# Fitting a minibinder to a Streptomyces resolvase domain

How can a small protein cover a surface where aromatic rings and other water-avoiding side chains lie among arginines? Burying the rings is generally favorable, but a buried charge needs a partner to replace the water it loses. This is the problem posed by a site on the target, the N-terminal domain of a Streptomyces resolvase. Every structure and outcome here is computed, not measured.

Target sequence: MSTARDTAVLYVCAERSPGNPGVAAERAEQEGKEFAEARNLGVVETIRDPYGEVDPQARMGWQKVRRMAVRREICTVIVRWPSAISPDHETRYTEIAALQENGVRVLFSWAPLAEGPVQ

Starting binder, 81 residues: SAKKLEKEYKKALKKAIKEAKKEGQKDKTKALKKLKKASVKDLEKEGEKVMKLVNDGPYSAYLVDLAATAAQAVDNFLEAQ

The binder meets the target with helices 3 and 4 and the loop between them. All mutations are in the binder, and each variant is made from, and compared with, the best design so far, called the parent sequence.

## Along binder helix 4

Binder A61 rests on target Y93, while binder D65 hydrogen-bonds to target H89 and forms a salt bridge with target R92. Can a variant with A61→V and D65→P out-bind the parent sequence?

No, it is predicted to fall far short, and it finds no reliable placement. Proline probably disrupts helix 4, though the valine may contribute too.

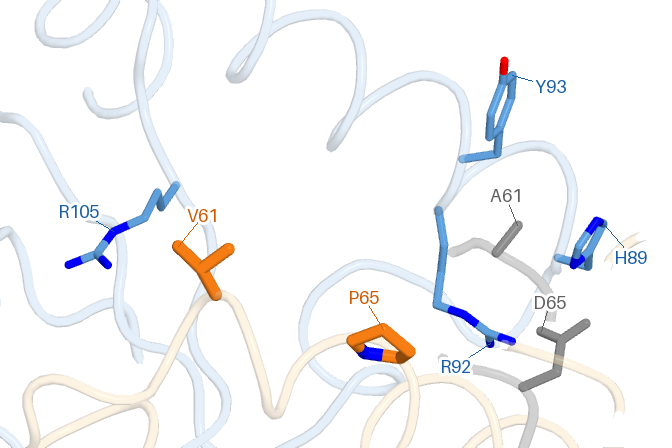
A61→V and D65→P laid onto the earlier pose, with old side chains gray, new ones orange, and target H89, R92, Y93 and R105 blue. Each close-up shows one of several predicted models, with close polar atoms joined by dashes; the text goes by what most predictions agree on, which may be fewer bonds.

How does predicted affinity change when D65→Y alone replaces the aspartate that engages target H89 and R92?

It rises sharply, and D65→Y joins the parent sequence. The tyrosine hydrogen-bonds to target H89 and lies against target H89, R92 and Y93. The binder shifts, bringing its A61 onto target I96 and A97 while its Y59 and V64 give up some packing. A broad ring seems to suit this patch better than a salt bridge does.

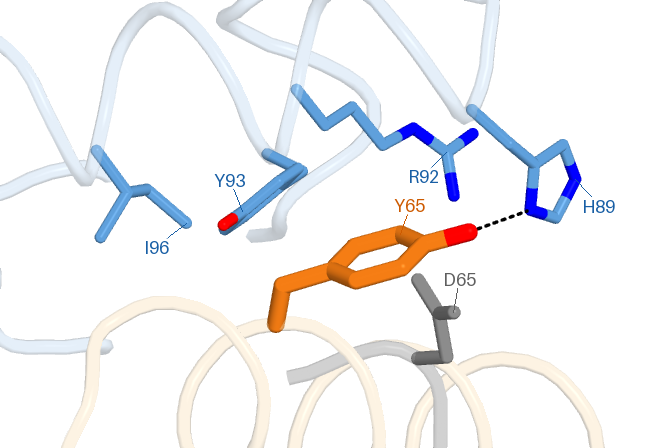
D65→Y with target H89, R92, Y93 and I96, the old binder laid onto the new pose.

Binder A71 now only grazes target W81. In which direction does A71→G shift affinity?

Steeply downward, by prediction, leaving no dependable pose. With so little contact to lose, the likelier cause is that flexible glycine destabilizes the helix.

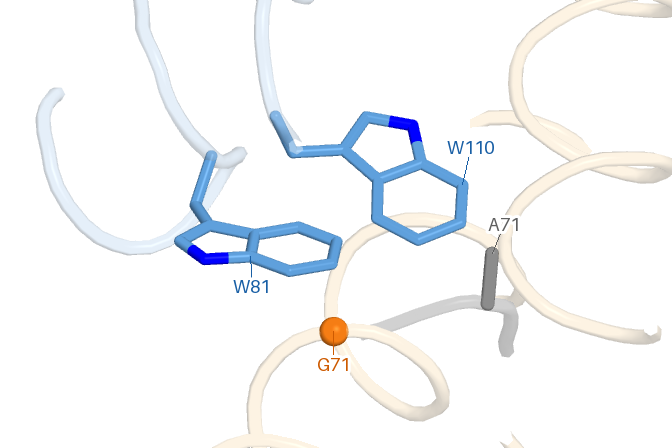
A71→G laid onto the earlier pose, with target W81 and W110.

Binder Y62 leans on target Y93. Is the Y62→K variant a weaker or stronger partner?

Apparently neither in the prediction, so the parent sequence stays. Lysine also touches target Y93, amid some trading of contacts nearby, suggesting that its hydrocarbon stem can stand in for the ring.

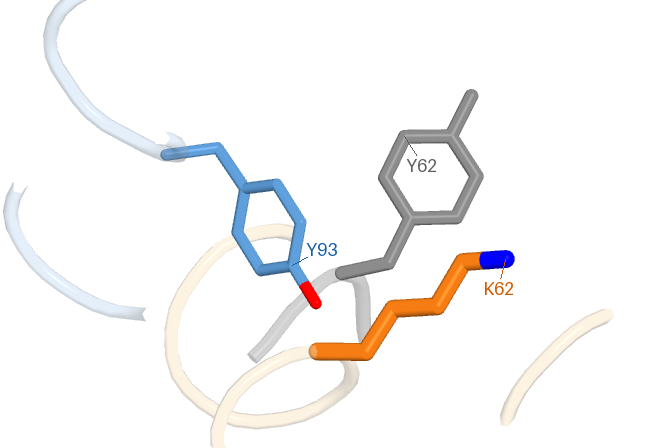
Y62→K beside target Y93.

## Across binder helices 3 and 4

Binder M51 sits against target F108, and binder T69 brushes target P82, H89 and R92. Are M51→D and T69→L together expected to increase affinity?

No, a large decrease is expected, and the binder's placement becomes uncertain. Putting a charge against a phenylalanine is plausibly costly, but neither mutation is tested alone.

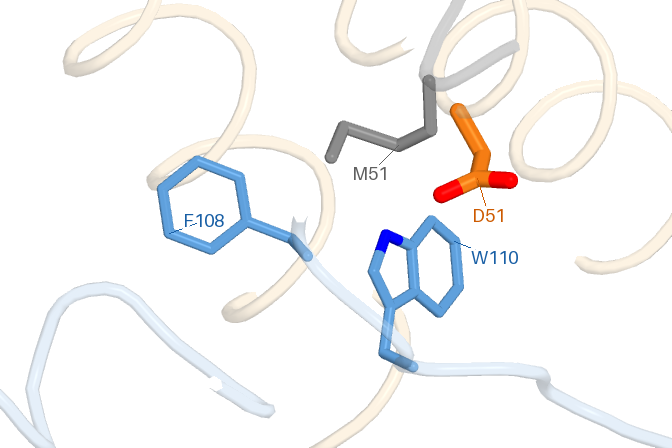
M51→D with target F108 and W110.

Binder Y65 covers target H89, R92 and Y93, and binder D75 touches target W81. Can a variant with Y65→I and D75→V out-bind the parent sequence?

No, its computed binding is far weaker. Valine still meets target W81, but isoleucine makes no lasting contact, and binder Q72 leaves target P82. Losing the ring is a likely cause, although the pair cannot be separated.

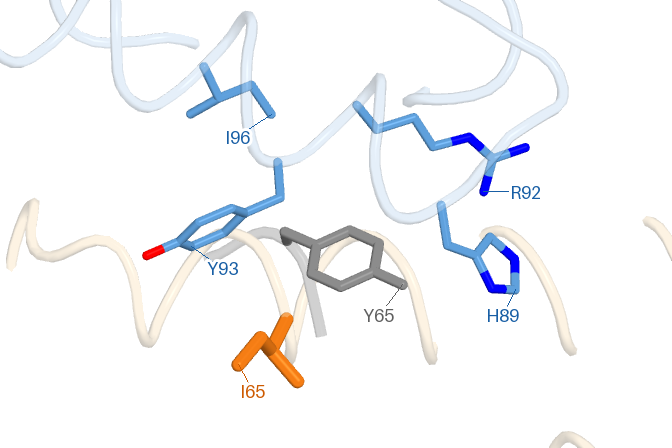
Y65→I with target H89, R92, Y93 and I96.

Binder N55 touches target L107 and hydrogen-bonds to the backbone of target F108, while binder D75 rests on target W81. What do N55→W and D75→N do to predicted affinity?

It falls a long way. Tryptophan reaches target F35, R39 and L107, and the new asparagine meets target W81 and W110. However, the bond to target F108 disappears, as does binder V54's packing there. The added contacts may not repay those losses.

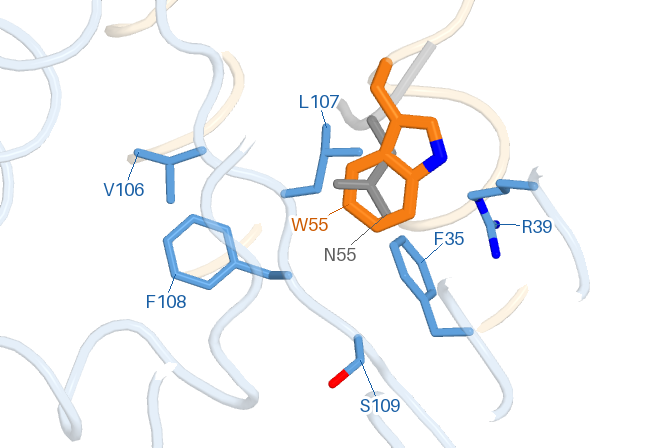
N55→W with target F35, R39, L107 and F108.

Binder T69 lies just within reach of target P82, H89 and R92, and binder D75 contacts target W81. Which way do T69→W and D75→I move affinity?

Downward, with a large predicted drop and no trustworthy pose. Tryptophan may crowd the interface, but there are no contacts to show which mutation is responsible.

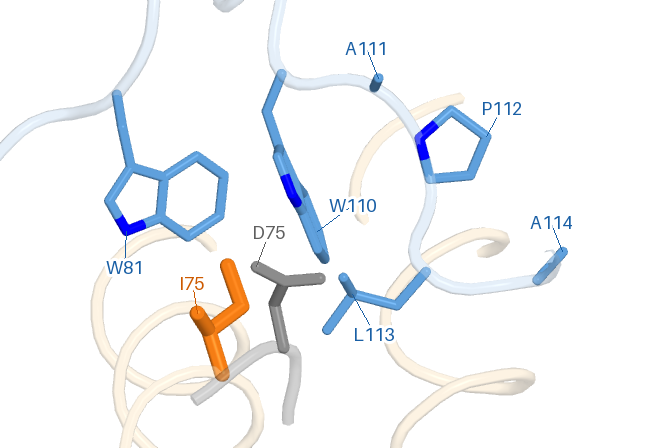
D75→I with target W81, W110, P112 and L113.

Binder E48 lies against target P112. Does E48→L make a weaker or stronger partner?

A much weaker one, as modelled. Leucine contacts target W110 and L113 instead of the proline. That looks chemically reasonable, so the contacts do not readily explain the loss.

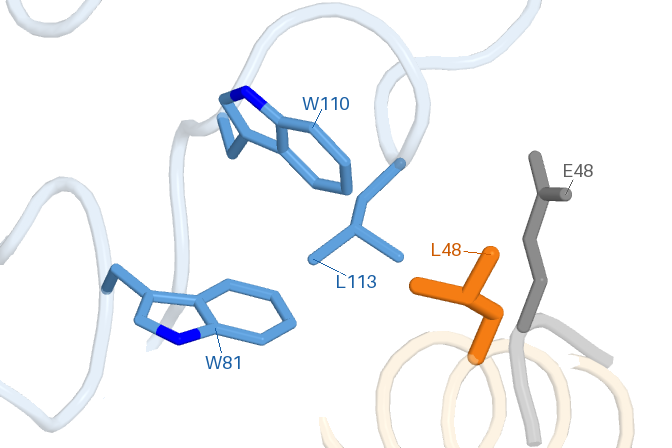
E48→L with target W81, W110 and L113, the old binder laid onto the new pose.

## The binder's loop and helix 4

Binder S60, in the loop, skims target Q100, and binder E79 has no regular partner on the target. Should S60→T with E79→Q be expected to increase affinity?

No, a large decrease is expected. The pose shifts, and neither new residue holds a contact with the target, leaving the cause unclear.

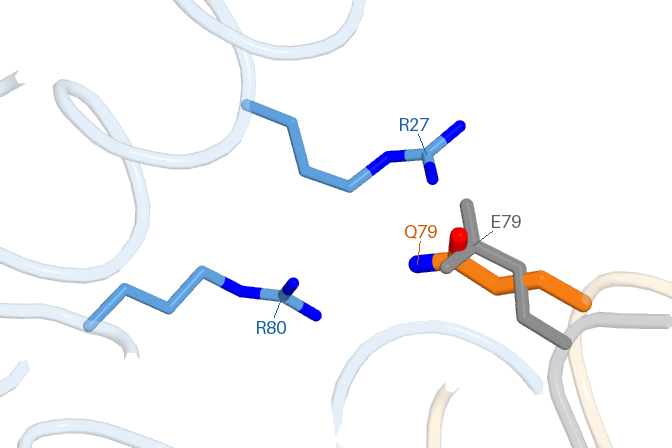
E79→Q with target R27 and R80, the old binder laid onto the new pose.

Y65→L replaces the ring lying on target H89, R92 and Y93, and E79→D shortens a side chain with no lasting target contact. Can this variant out-bind the parent sequence?

No, it is predicted to fall far short, with no convincing placement. Leucine lacks tyrosine's flat face and hydroxyl, and aspartate favors helices less than glutamate does, so either could matter.

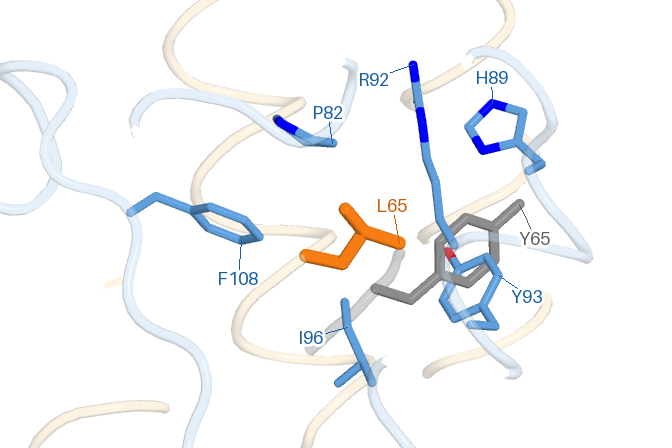
Y65→L with target P82, H89, R92, Y93, I96 and F108.

How does predicted affinity respond to Y65→W, which exchanges the tyrosine on target H89, R92 and Y93 for another aromatic residue?

It falls sharply, and no reliable pose emerges. Aromatic character alone seems insufficient: tryptophan is bulkier and places its hydrogen-bonding group differently.

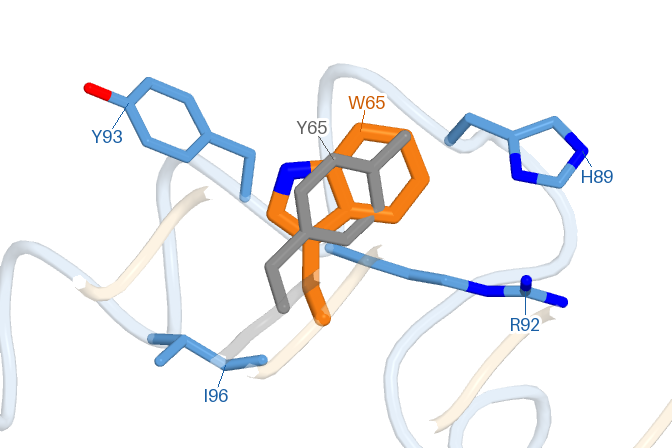
Y65→W with target H89, R92, Y93 and I96.

Binder Y62 and Y65 both touch target Y93, and the latter also meets target H89 and R92. In which direction do Y62→I and Y65→A shift affinity?

Far downward in the prediction, with the placement unresolved. Since binder position 62 accepts lysine, suspicion falls on the missing ring at 65, though isoleucine may carry its own cost.

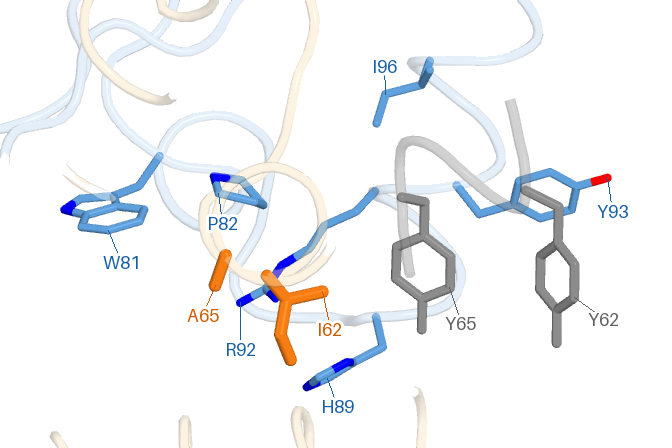
Y62→I and Y65→A laid onto the earlier pose, with target H89, R92, Y93 and their neighbors.

Binder Q72 lies on target W81 and P82 and hydrogen-bonds to the backbone and side chain of target S83. Binder D75 also touches target W81. Is the variant with Q72→E and D75→A a weaker or stronger partner?

Stronger, the prediction suggests, and both mutations enter the parent sequence. Glutamate keeps glutamine's contacts, adds packing against target S83 and forms a salt bridge with target R92. Alanine still touches target W81. The new charge pair may help, as may a helix-friendly alanine that removes a neighboring negative charge, but their shares are unknown.

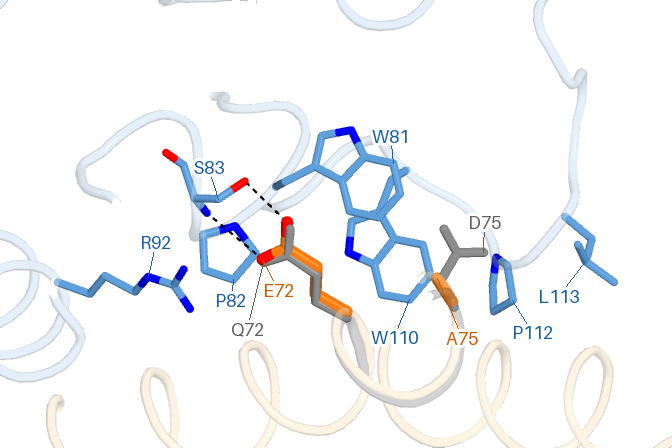
Q72→E and D75→A with target W81, P82, S83 and R92.

## The binder's loop and helix 3

Binder Y59 hydrogen-bonds through its backbone to target Q100. Is Y59→F expected to increase affinity?

No, essentially no change is expected, and the parent sequence keeps its tyrosine. Phenylalanine makes the same backbone bond, so the hydroxyl appears dispensable.

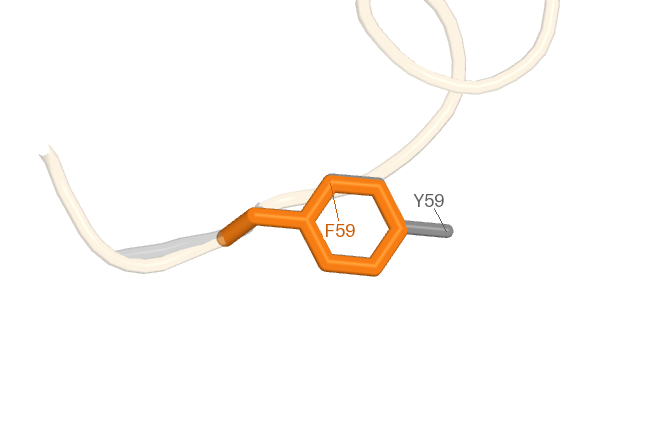
Y59→F, with no target residue close enough to be drawn.

Binder E44 rests on target P112. Binder N55 touches target L107 and hydrogen-bonds to the backbone of target F108 and, through its own backbone, to target R39. Can a variant with E44→K and N55→D out-bind the parent sequence?

No, its modelled binding falls far short. Lysine only grazes target W110, and aspartate keeps just the contact with target L107. Despite gains along helix 4, binder V54 and V64 leave target F108, and binder D56 loses its salt bridge with target R39. Aspartate's inability to donate a side-chain hydrogen bond may be to blame, as may the charge reversal at binder position 44.

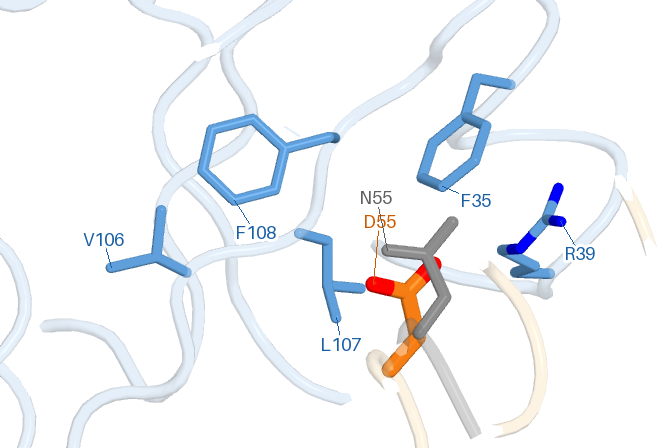
N55→D with target F35, R39, V106, L107 and F108.

## The whole interface

The best design carries D65→Y, Q72→E and D75→A. Its interface is confidently modelled, and it is predicted to bind far better than the starting binder.

Final sequence: SAKKLEKEYKKALKKAIKEAKKEGQKDKTKALKKLKKASVKDLEKEGEKVMKLVNDGPYSAYLVYLAATAAEAVANFLEAQ

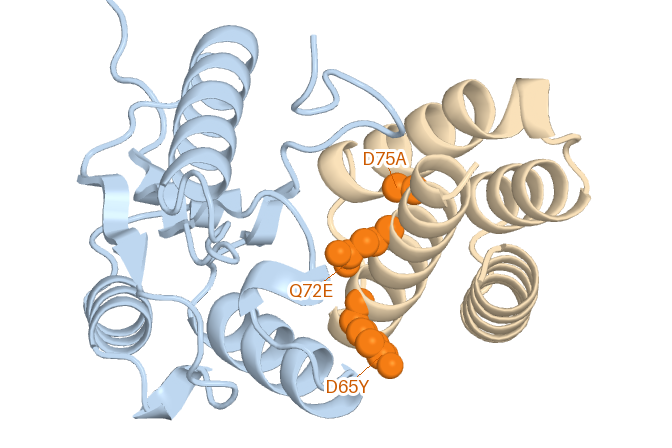
The final complex, with the target pale blue, the binder pale orange and side chains that differ from the start as orange spheres.

What does this target want from a binder?

On binder helix 4, the predictions favor tyrosine at 65, spread over target H89, R92 and Y93. They also favor glutamate at 72, linking target S83 and R92, in combination with alanine at 75 against target W81. Binder A61, V64 and A68 supply compact nonpolar packing along the same face.

On helix 3, the favored design keeps binder M51 and V54 on target F108, N55 bonded to that residue's backbone, D56 paired with target R39, and E44 and E48 beside target P112. Of these, only E48 is tested alone. There is more freedom at binder positions 59 and 62, which accept phenylalanine and lysine respectively.

The predictions disfavor tryptophan at binder position 65, glycine at 71 and leucine at 48. With less certainty, because the mutations come in pairs, they also disfavor proline or aliphatic residues at 65, aspartate at 51, and tryptophan or aspartate at 55. Overall, they reward an intact helix and well-matched shapes and polar groups over added hydrophobic bulk.